# Mutating a nanobody against an acyl carrier protein

The target was acyl carrier protein from Pelagicoccus, possibly a single domain of it.

Target sequence: MTSEDILVRIHKILTIDLDLAEGEEIAPDTNLIAEGFLDSINAMRLVSKIESEFDTKIPPRDLVPANFLSEQAMADYLARTLTPS

Starting nanobody, numbered sequentially like the target: QVQLVESGGGLVQAGGSLRLSCAASGFTFSTSAMHWYRQAPGKEREWVAAISSRRGRTHYADSVKGRFTISRDNAKNTVYLQMNSLKPEDTAVYYCNVLLEDSPSLLAGYWGQGTQVTVSA

Co-folded model of the target and the binder:
Amino acid sequence: MTSEDILVRIHKILTIDLDLAEGEEIAPDTNLIAEGFLDSINAMRLVSKIESEFDTKIPPRDLVPANFLSEQAMADYLARTLTPS
Amino acid sequence: QVQLVESGGGLVQAGGSLRLSCAASGFTFSTSAMHWYRQAPGKEREWVAAISSRRGRTHYADSVKGRFTISRDNAKNTVYLQMNSLKPEDTAVYYCNVLLEDSPSLLAGYWGQGTQVTVSA
Repeated sequence: MTSEDILVRIHKILTIDLDLAEGEEIAPDTNLIAEGFLDSINAMRLVSKIESEFDTKIPPRDLVPANFLSEQAMADYLARTLTPS
Repeated sequence: QVQLVESGGGLVQAGGSLRLSCAASGFTFSTSAMHWYRQAPGKEREWVAAISSRRGRTHYADSVKGRFTISRDNAKNTVYLQMNSLKPEDTAVYYCNVLLEDSPSLLAGYWGQGTQVTVSA
């Protein structure tokens, strides 16, 4: 699964499943934390939804802002962790 | 150093009003979403309201909708919570909160020390 394929699924999670954008546009590089789309409450909902969508468990050490800063950051993280060498 | 300092709490009779303030420093306030939480004795911390920096959208818990108003003044790095029609059930310590890019965890935002609100019957 490519980072681009993952990105499409992340975008749907954010804008449709969780409706975090509330009708606003989110670009792949939009800073979700600084722009106020993510907070401590909806971040846990997002993590739970990602784990379900991709059938994975994100280790607590990876639950950091850098991995969730943007759609692209999440897609890149998941591409690295879901794709064996 | 991130600091959040709540103020404006006190004792008020049911039906009364209070305005809480949260003074923020040590981060870029204008681009950060701000949140109010509260914790009543013996209960878990409960989300109350949020205000985003983008477009200034506001959100409220159902229990306070129509009675509380969150607002911000980016020039003063301050977020406010106007609480009207207060009920004894609103008695709690009120906290402001922010999640930043340099937080050690998505689960660990920055919190103020809180301000006590007590609503007497």

Every structure and every effect of a mutation described here was computed, not measured.

## L107I

The first candidate changed the binder's Leu107, a CDR3 residue resting on the target's Met44. The model predicted a loss in affinity. Isoleucine still touched Met44, but the pose shifted: despite some new contacts, the binder's Tyr37 left target Ile41, and its Arg57 lost a salt bridge to Glu24. Branching nearer the backbone may have changed how the loop sat.

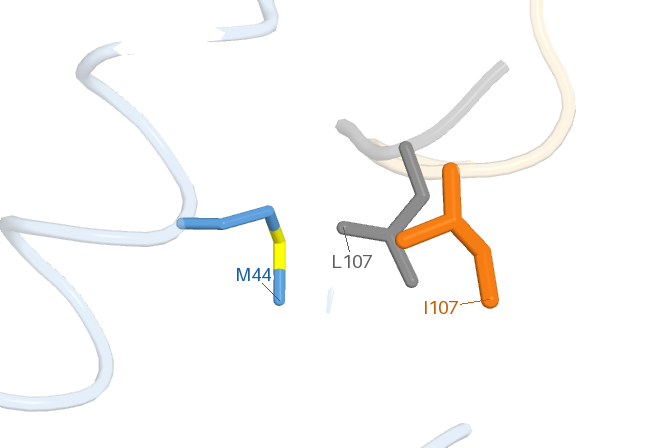
L107I beside target Met44, with the old side chain gray, the new one orange and the target blue. These views use one predicted model apiece and draw its polar contacts as dashes; some don't hold up in repeat predictions, and the text doesn't count them.

## L99V

Leu99, also in the binder's CDR3, lay against the target's Ile33 and Asp39. For predicted binding, L99V was detrimental. Valine touched Asp39 and Ser40 but no longer Ile33, suggesting that it was too short to fill the space as leucine had.

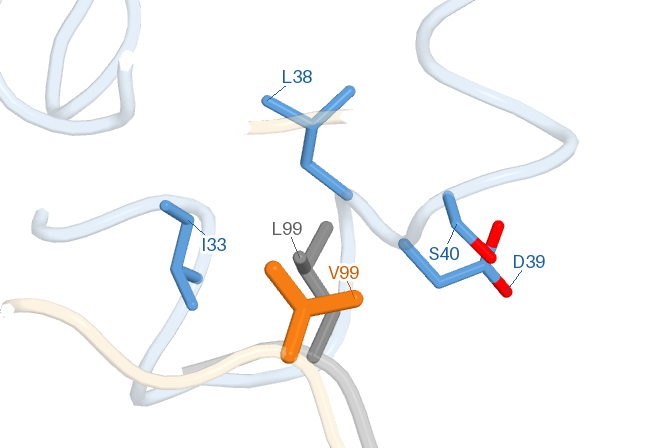
L99V with target Ile33, Leu38, Asp39 and Ser40.

## R54Q

The binder's Arg54, in CDR2, only grazed the target's Glu35. In the R54Q variant, predicted recognition of the target was better, and this candidate became the running best. Glutamine made no lasting contact with the target, so the contacts did not explain the gain.

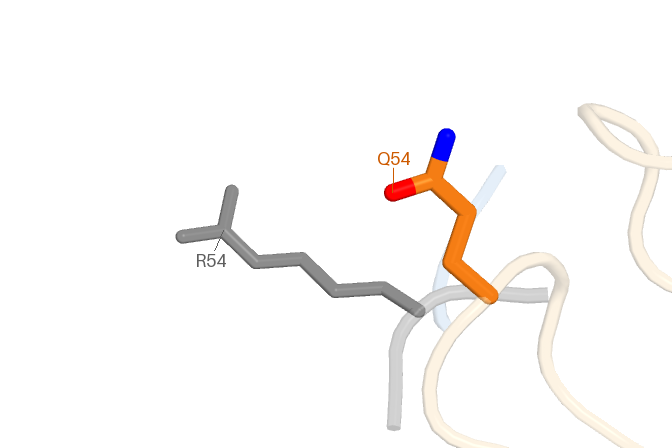
R54Q, with the old binder laid onto the new pose and no target residue near enough to draw.

## A33N

Ala33 in the binder's CDR1 sat against the target's Ala34. Variant A33N showed a large loss in computed affinity. Asparagine hydrogen-bonded to target Asp39 and the Gly36 backbone, but the pose moved and the binder's Tyr37 lost its own bond to Asp39. The larger side chain probably displaced the binder, costing more than its new bonds repaid.

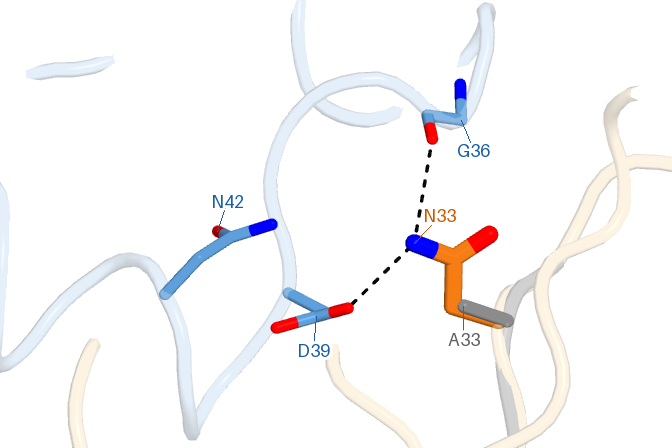
A33N near target Gly36, Asp39 and Asn42, with the old binder laid onto the new pose.

## L99R

This candidate put arginine in place of the binder's Leu99, which contacted target Ile33 and Asp39. The mutation was predicted to be highly detrimental to binding. Arginine touched Asp39 and hydrogen-bonded to Ser40, but gave up Ile33, while the binder's Trp111 came off target Ile41. Even beside an aspartate, a long, charged side chain apparently fitted this partly hydrophobic spot badly.

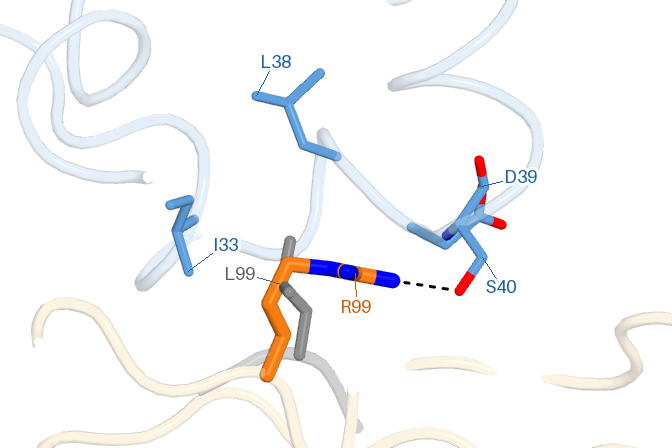
L99R with target Ile33, Leu38, Asp39 and Ser40.

## L99Y

Tyrosine was next to replace the binder's Leu99 against target Ile33 and Asp39. Modelled recognition of the target was far poorer. The variant could not be placed reliably, leaving no contacts to interpret, though the ring may simply have been too bulky.

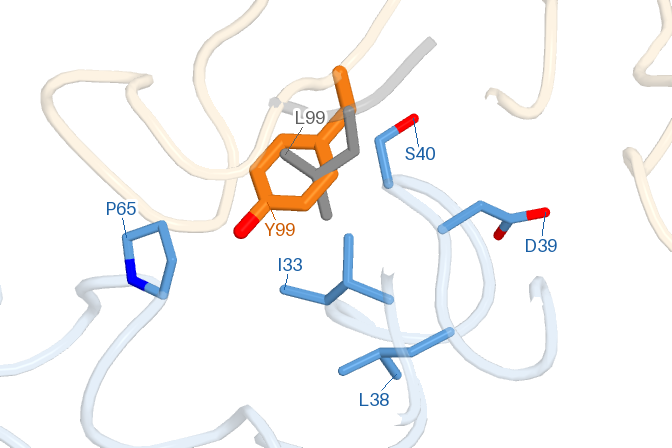
L99Y with target Ile33, Leu38, Asp39, Ser40 and Pro65.

## S103W

Ser103 in the binder's CDR3 just brushed the target's Pro65. Variant S103W suffered a steep drop in predicted affinity. Again no trustworthy binding arrangement emerged. Tryptophan might have crowded the interface or reshaped the loop, but neither could be established.

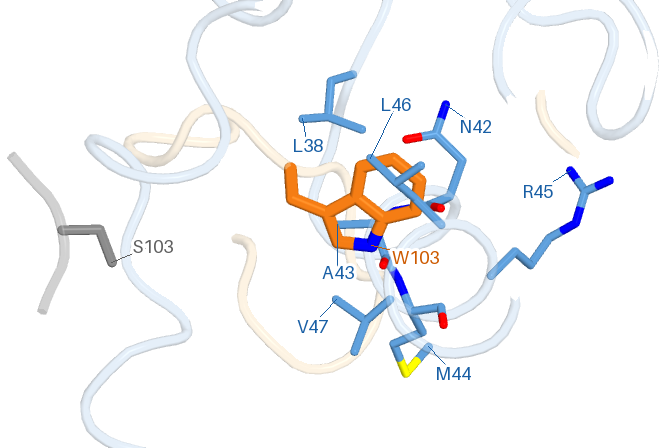
The S103W variant laid onto the earlier design's pose, near target Leu38 and the stretch from Asn42 to Val47.

## L107Y

In the running best, the binder's Leu107 touched the target's Ala43 and Met44. As far as modelled binding went, L107Y was beneficial, and it was carried forward alongside R54Q. Tyrosine kept both contacts and also reached Val47 and Leu63. Its broad ring probably covered more of this hydrophobic patch, formed by a helix and a nearby loop.

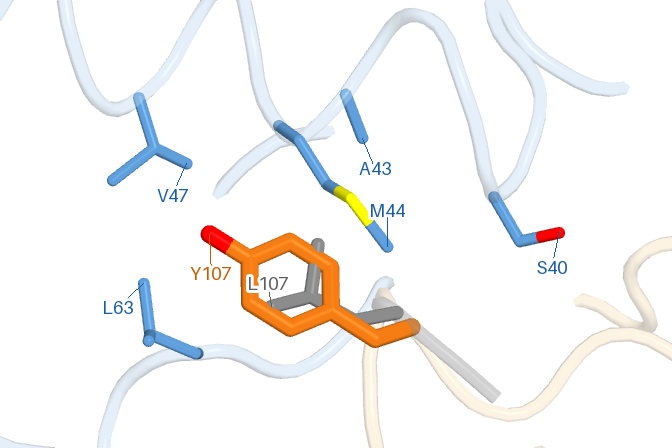
L107Y with target Ser40, Ala43, Met44, Val47 and Leu63.

## Y107P

Proline then replaced the binder's Tyr107, which spanned target Ala43, Met44, Val47 and Leu63. Recognition was predicted to be much poorer. Of those partners only Met44 remained, although the binder's neighbouring Leu106 picked up contacts with Ser40, Leu63 and Pro65. Proline likely left the patch exposed, and its rigid backbone may also have strained CDR3.

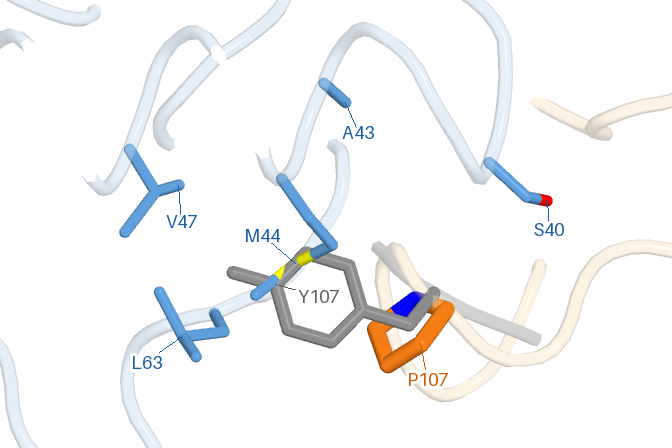
Y107P with target Ser40, Ala43, Met44, Val47 and Leu63.

## L99M

The binder's Leu99 now rested on target Ile33, Asp39 and Ser40. Variant L99M gave a large loss in expected affinity. Methionine retained Ile33 and Asp39 but not Ser40, and the binder's Ser53 lost a hydrogen bond to the target's Ala34 backbone. These modest changes hardly explained so large a loss. Together with valine, arginine and tyrosine, the result suggested that leucine's shape mattered as well as its hydrophobicity.

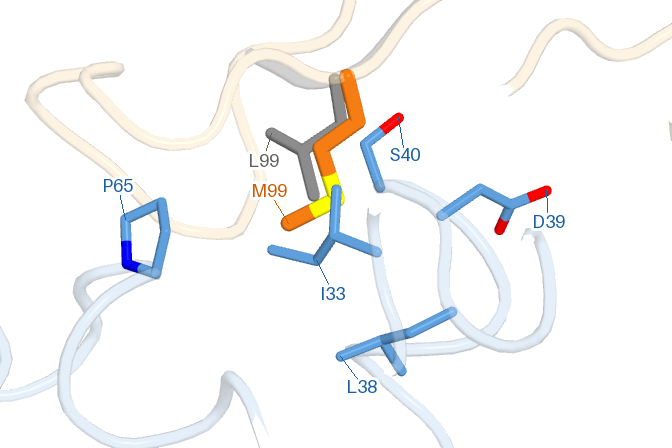
L99M with target Ile33, Leu38, Asp39, Ser40 and Pro65.

## S52H

Ser52 in the binder's CDR2 lay against the target's Glu35. For computed binding, S52H was strongly detrimental. Histidine hydrogen-bonded to both the side chain and backbone of Glu35 and touched Phe37. However, the binder's Arg57 lost its salt bridge to Glu35, His59 left Phe37, and Ser53 no longer nestled against Ala34. The ring seemed to have crowded its neighbours away from their partners.

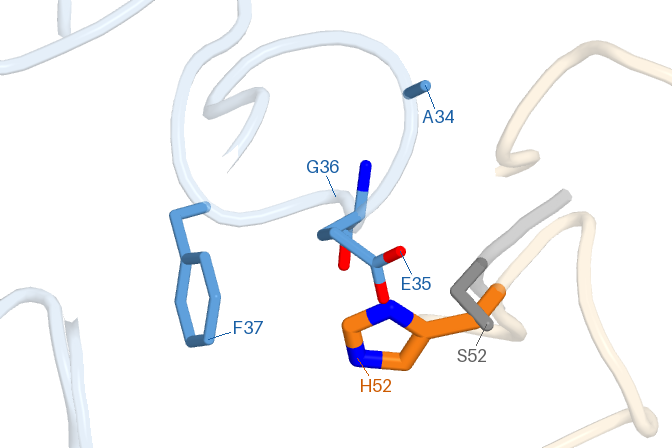
S52H with target Ala34, Glu35, Gly36 and Phe37.

## Y107D

This candidate exchanged the binder's Tyr107, lying over target Ala43, Met44, Val47 and Leu63, for aspartate. In the Y107D variant, predicted recognition was poorer. Aspartate touched only Met44, and contacts gained by the binder's His59 and Leu106 did not compensate. A short, charged group was presumably a poor cover for a hydrophobic surface.

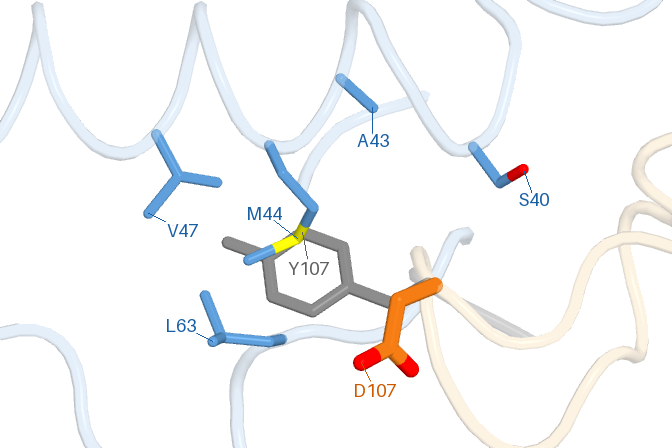
Y107D with target Ser40, Ala43, Met44, Val47 and Leu63.

## A33V

Valine took the place of the binder's Ala33, next to the target's Ala34. The variant showed a sharp fall in modelled affinity. Its position on the target was too uncertain to yield contacts. Since both a polar and a nonpolar enlargement had fared badly here, lack of room was the likeliest cause.

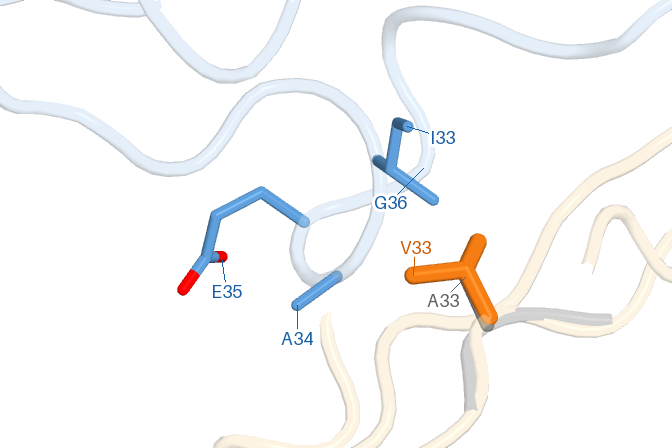
The A33V variant laid onto the earlier design's pose, near target Ile33, Ala34, Glu35 and Gly36.

## P104E

Pro104 in the binder's CDR3 made only glancing contact with the target's Leu63 and Val64. As far as predicted binding went, P104E was about neutral, and the running best kept its proline. Glutamate skimmed the same residues, suggesting that this side chain lay at the margin of the interface.

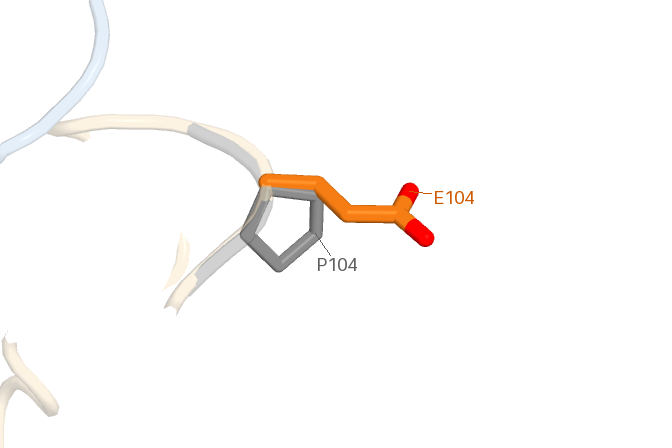
P104E, with no target residue near enough to draw.

## D102G

The binder's Asp102, also in CDR3, had no persistent contact with the target. In the D102G variant, computed recognition was essentially intact, and the mutation was not carried forward. Glycine likewise stayed clear of the target, while the binder's Ser53 stopped pressing against target Ala34. The aspartate apparently contributed little.

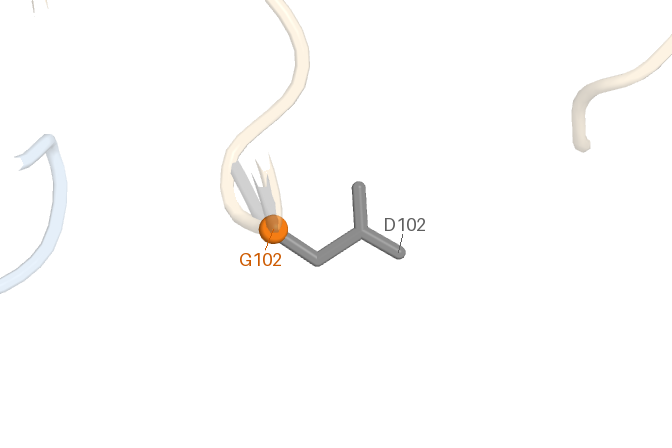
D102G, with no target residue close enough to show.

## S52A

Alanine replaced the binder's Ser52, which sat on the target's Glu35. Variant S52A gave a gain in predicted affinity and became the running best. Alanine kept the Glu35 contact. The binder's His59 gained a hydrogen bond to the Glu35 backbone and a contact with Gly36, although Ser53 lost its packing against Ala34. In contrast to histidine, a small side chain probably let the rest of CDR2 settle against the target.

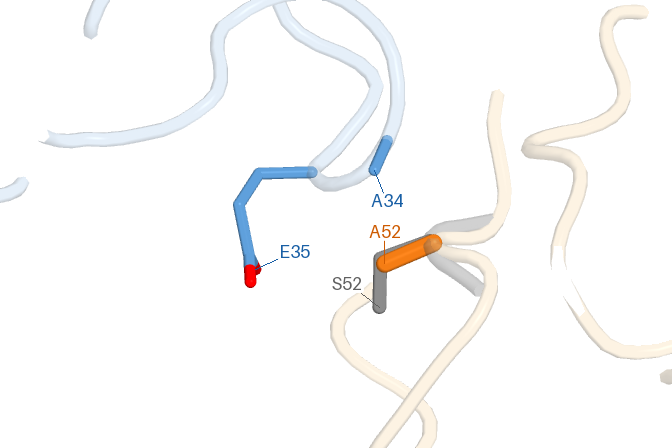
S52A with target Ala34 and Glu35.

## The resulting design

The best design overall carried S52A+R54Q+L107Y. It was predicted to bind far better than the starting nanobody, and its interface was modelled with confidence.

Final sequence: QVQLVESGGGLVQAGGSLRLSCAASGFTFSTSAMHWYRQAPGKEREWVAAIASQRGRTHYADSVKGRFTISRDNAKNTVYLQMNSLKPEDTAVYYCNVLLEDSPSLYAGYWGQGTQVTVSA

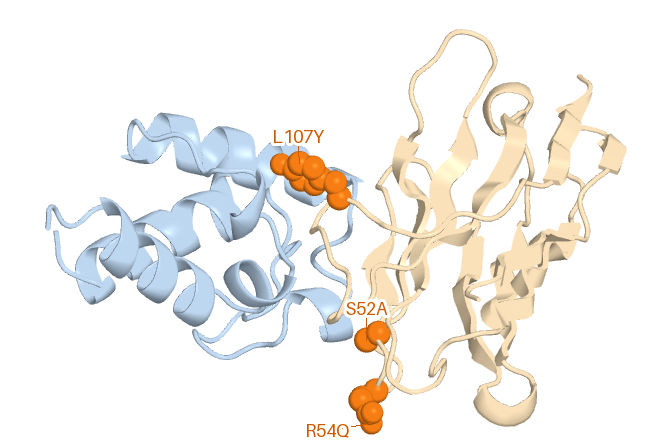
The whole final complex, with the target pale blue, the binder pale orange and the side chains changed by S52A+R54Q+L107Y as orange spheres.

## What this target wants from a binder

The predictions favored hydrophobic CDR3 side chains matched to the space available. Binder position 107 did best with a broad aromatic ring, tyrosine, over target Ala43, Met44, Val47 and Leu63. Position 99 favored leucine against Ile33, Asp39 and Ser40, with every replacement tried faring worse. Binder positions 33 and 52, facing target Ala34 and Glu35, favored alanine. Glutamine was preferred to arginine at 54 for no evident reason, while 102 and 104 each tolerated the replacement tried.

Other binder residues supported the modelled interface but were never varied. Leu106 lay on target Ala43, Val64 and Phe68 and bonded to the Leu63 backbone. His35 and Tyr37 hydrogen-bonded to Asp39, Glu101 did so to Asn31, and Trp111 rested on Ile41. In CDR2, Ser53 and His59 bonded to the target's backbone, Arg55 formed a salt bridge with Glu35, and Arg57 paired with both Glu24 and Glu35.

The predictions argued against larger side chains at binder positions 33 and 52, tryptophan at 103, and isoleucine, proline or aspartate at 107. They also warned against new hydrogen bonds that came at the cost of the neighbours' existing contacts.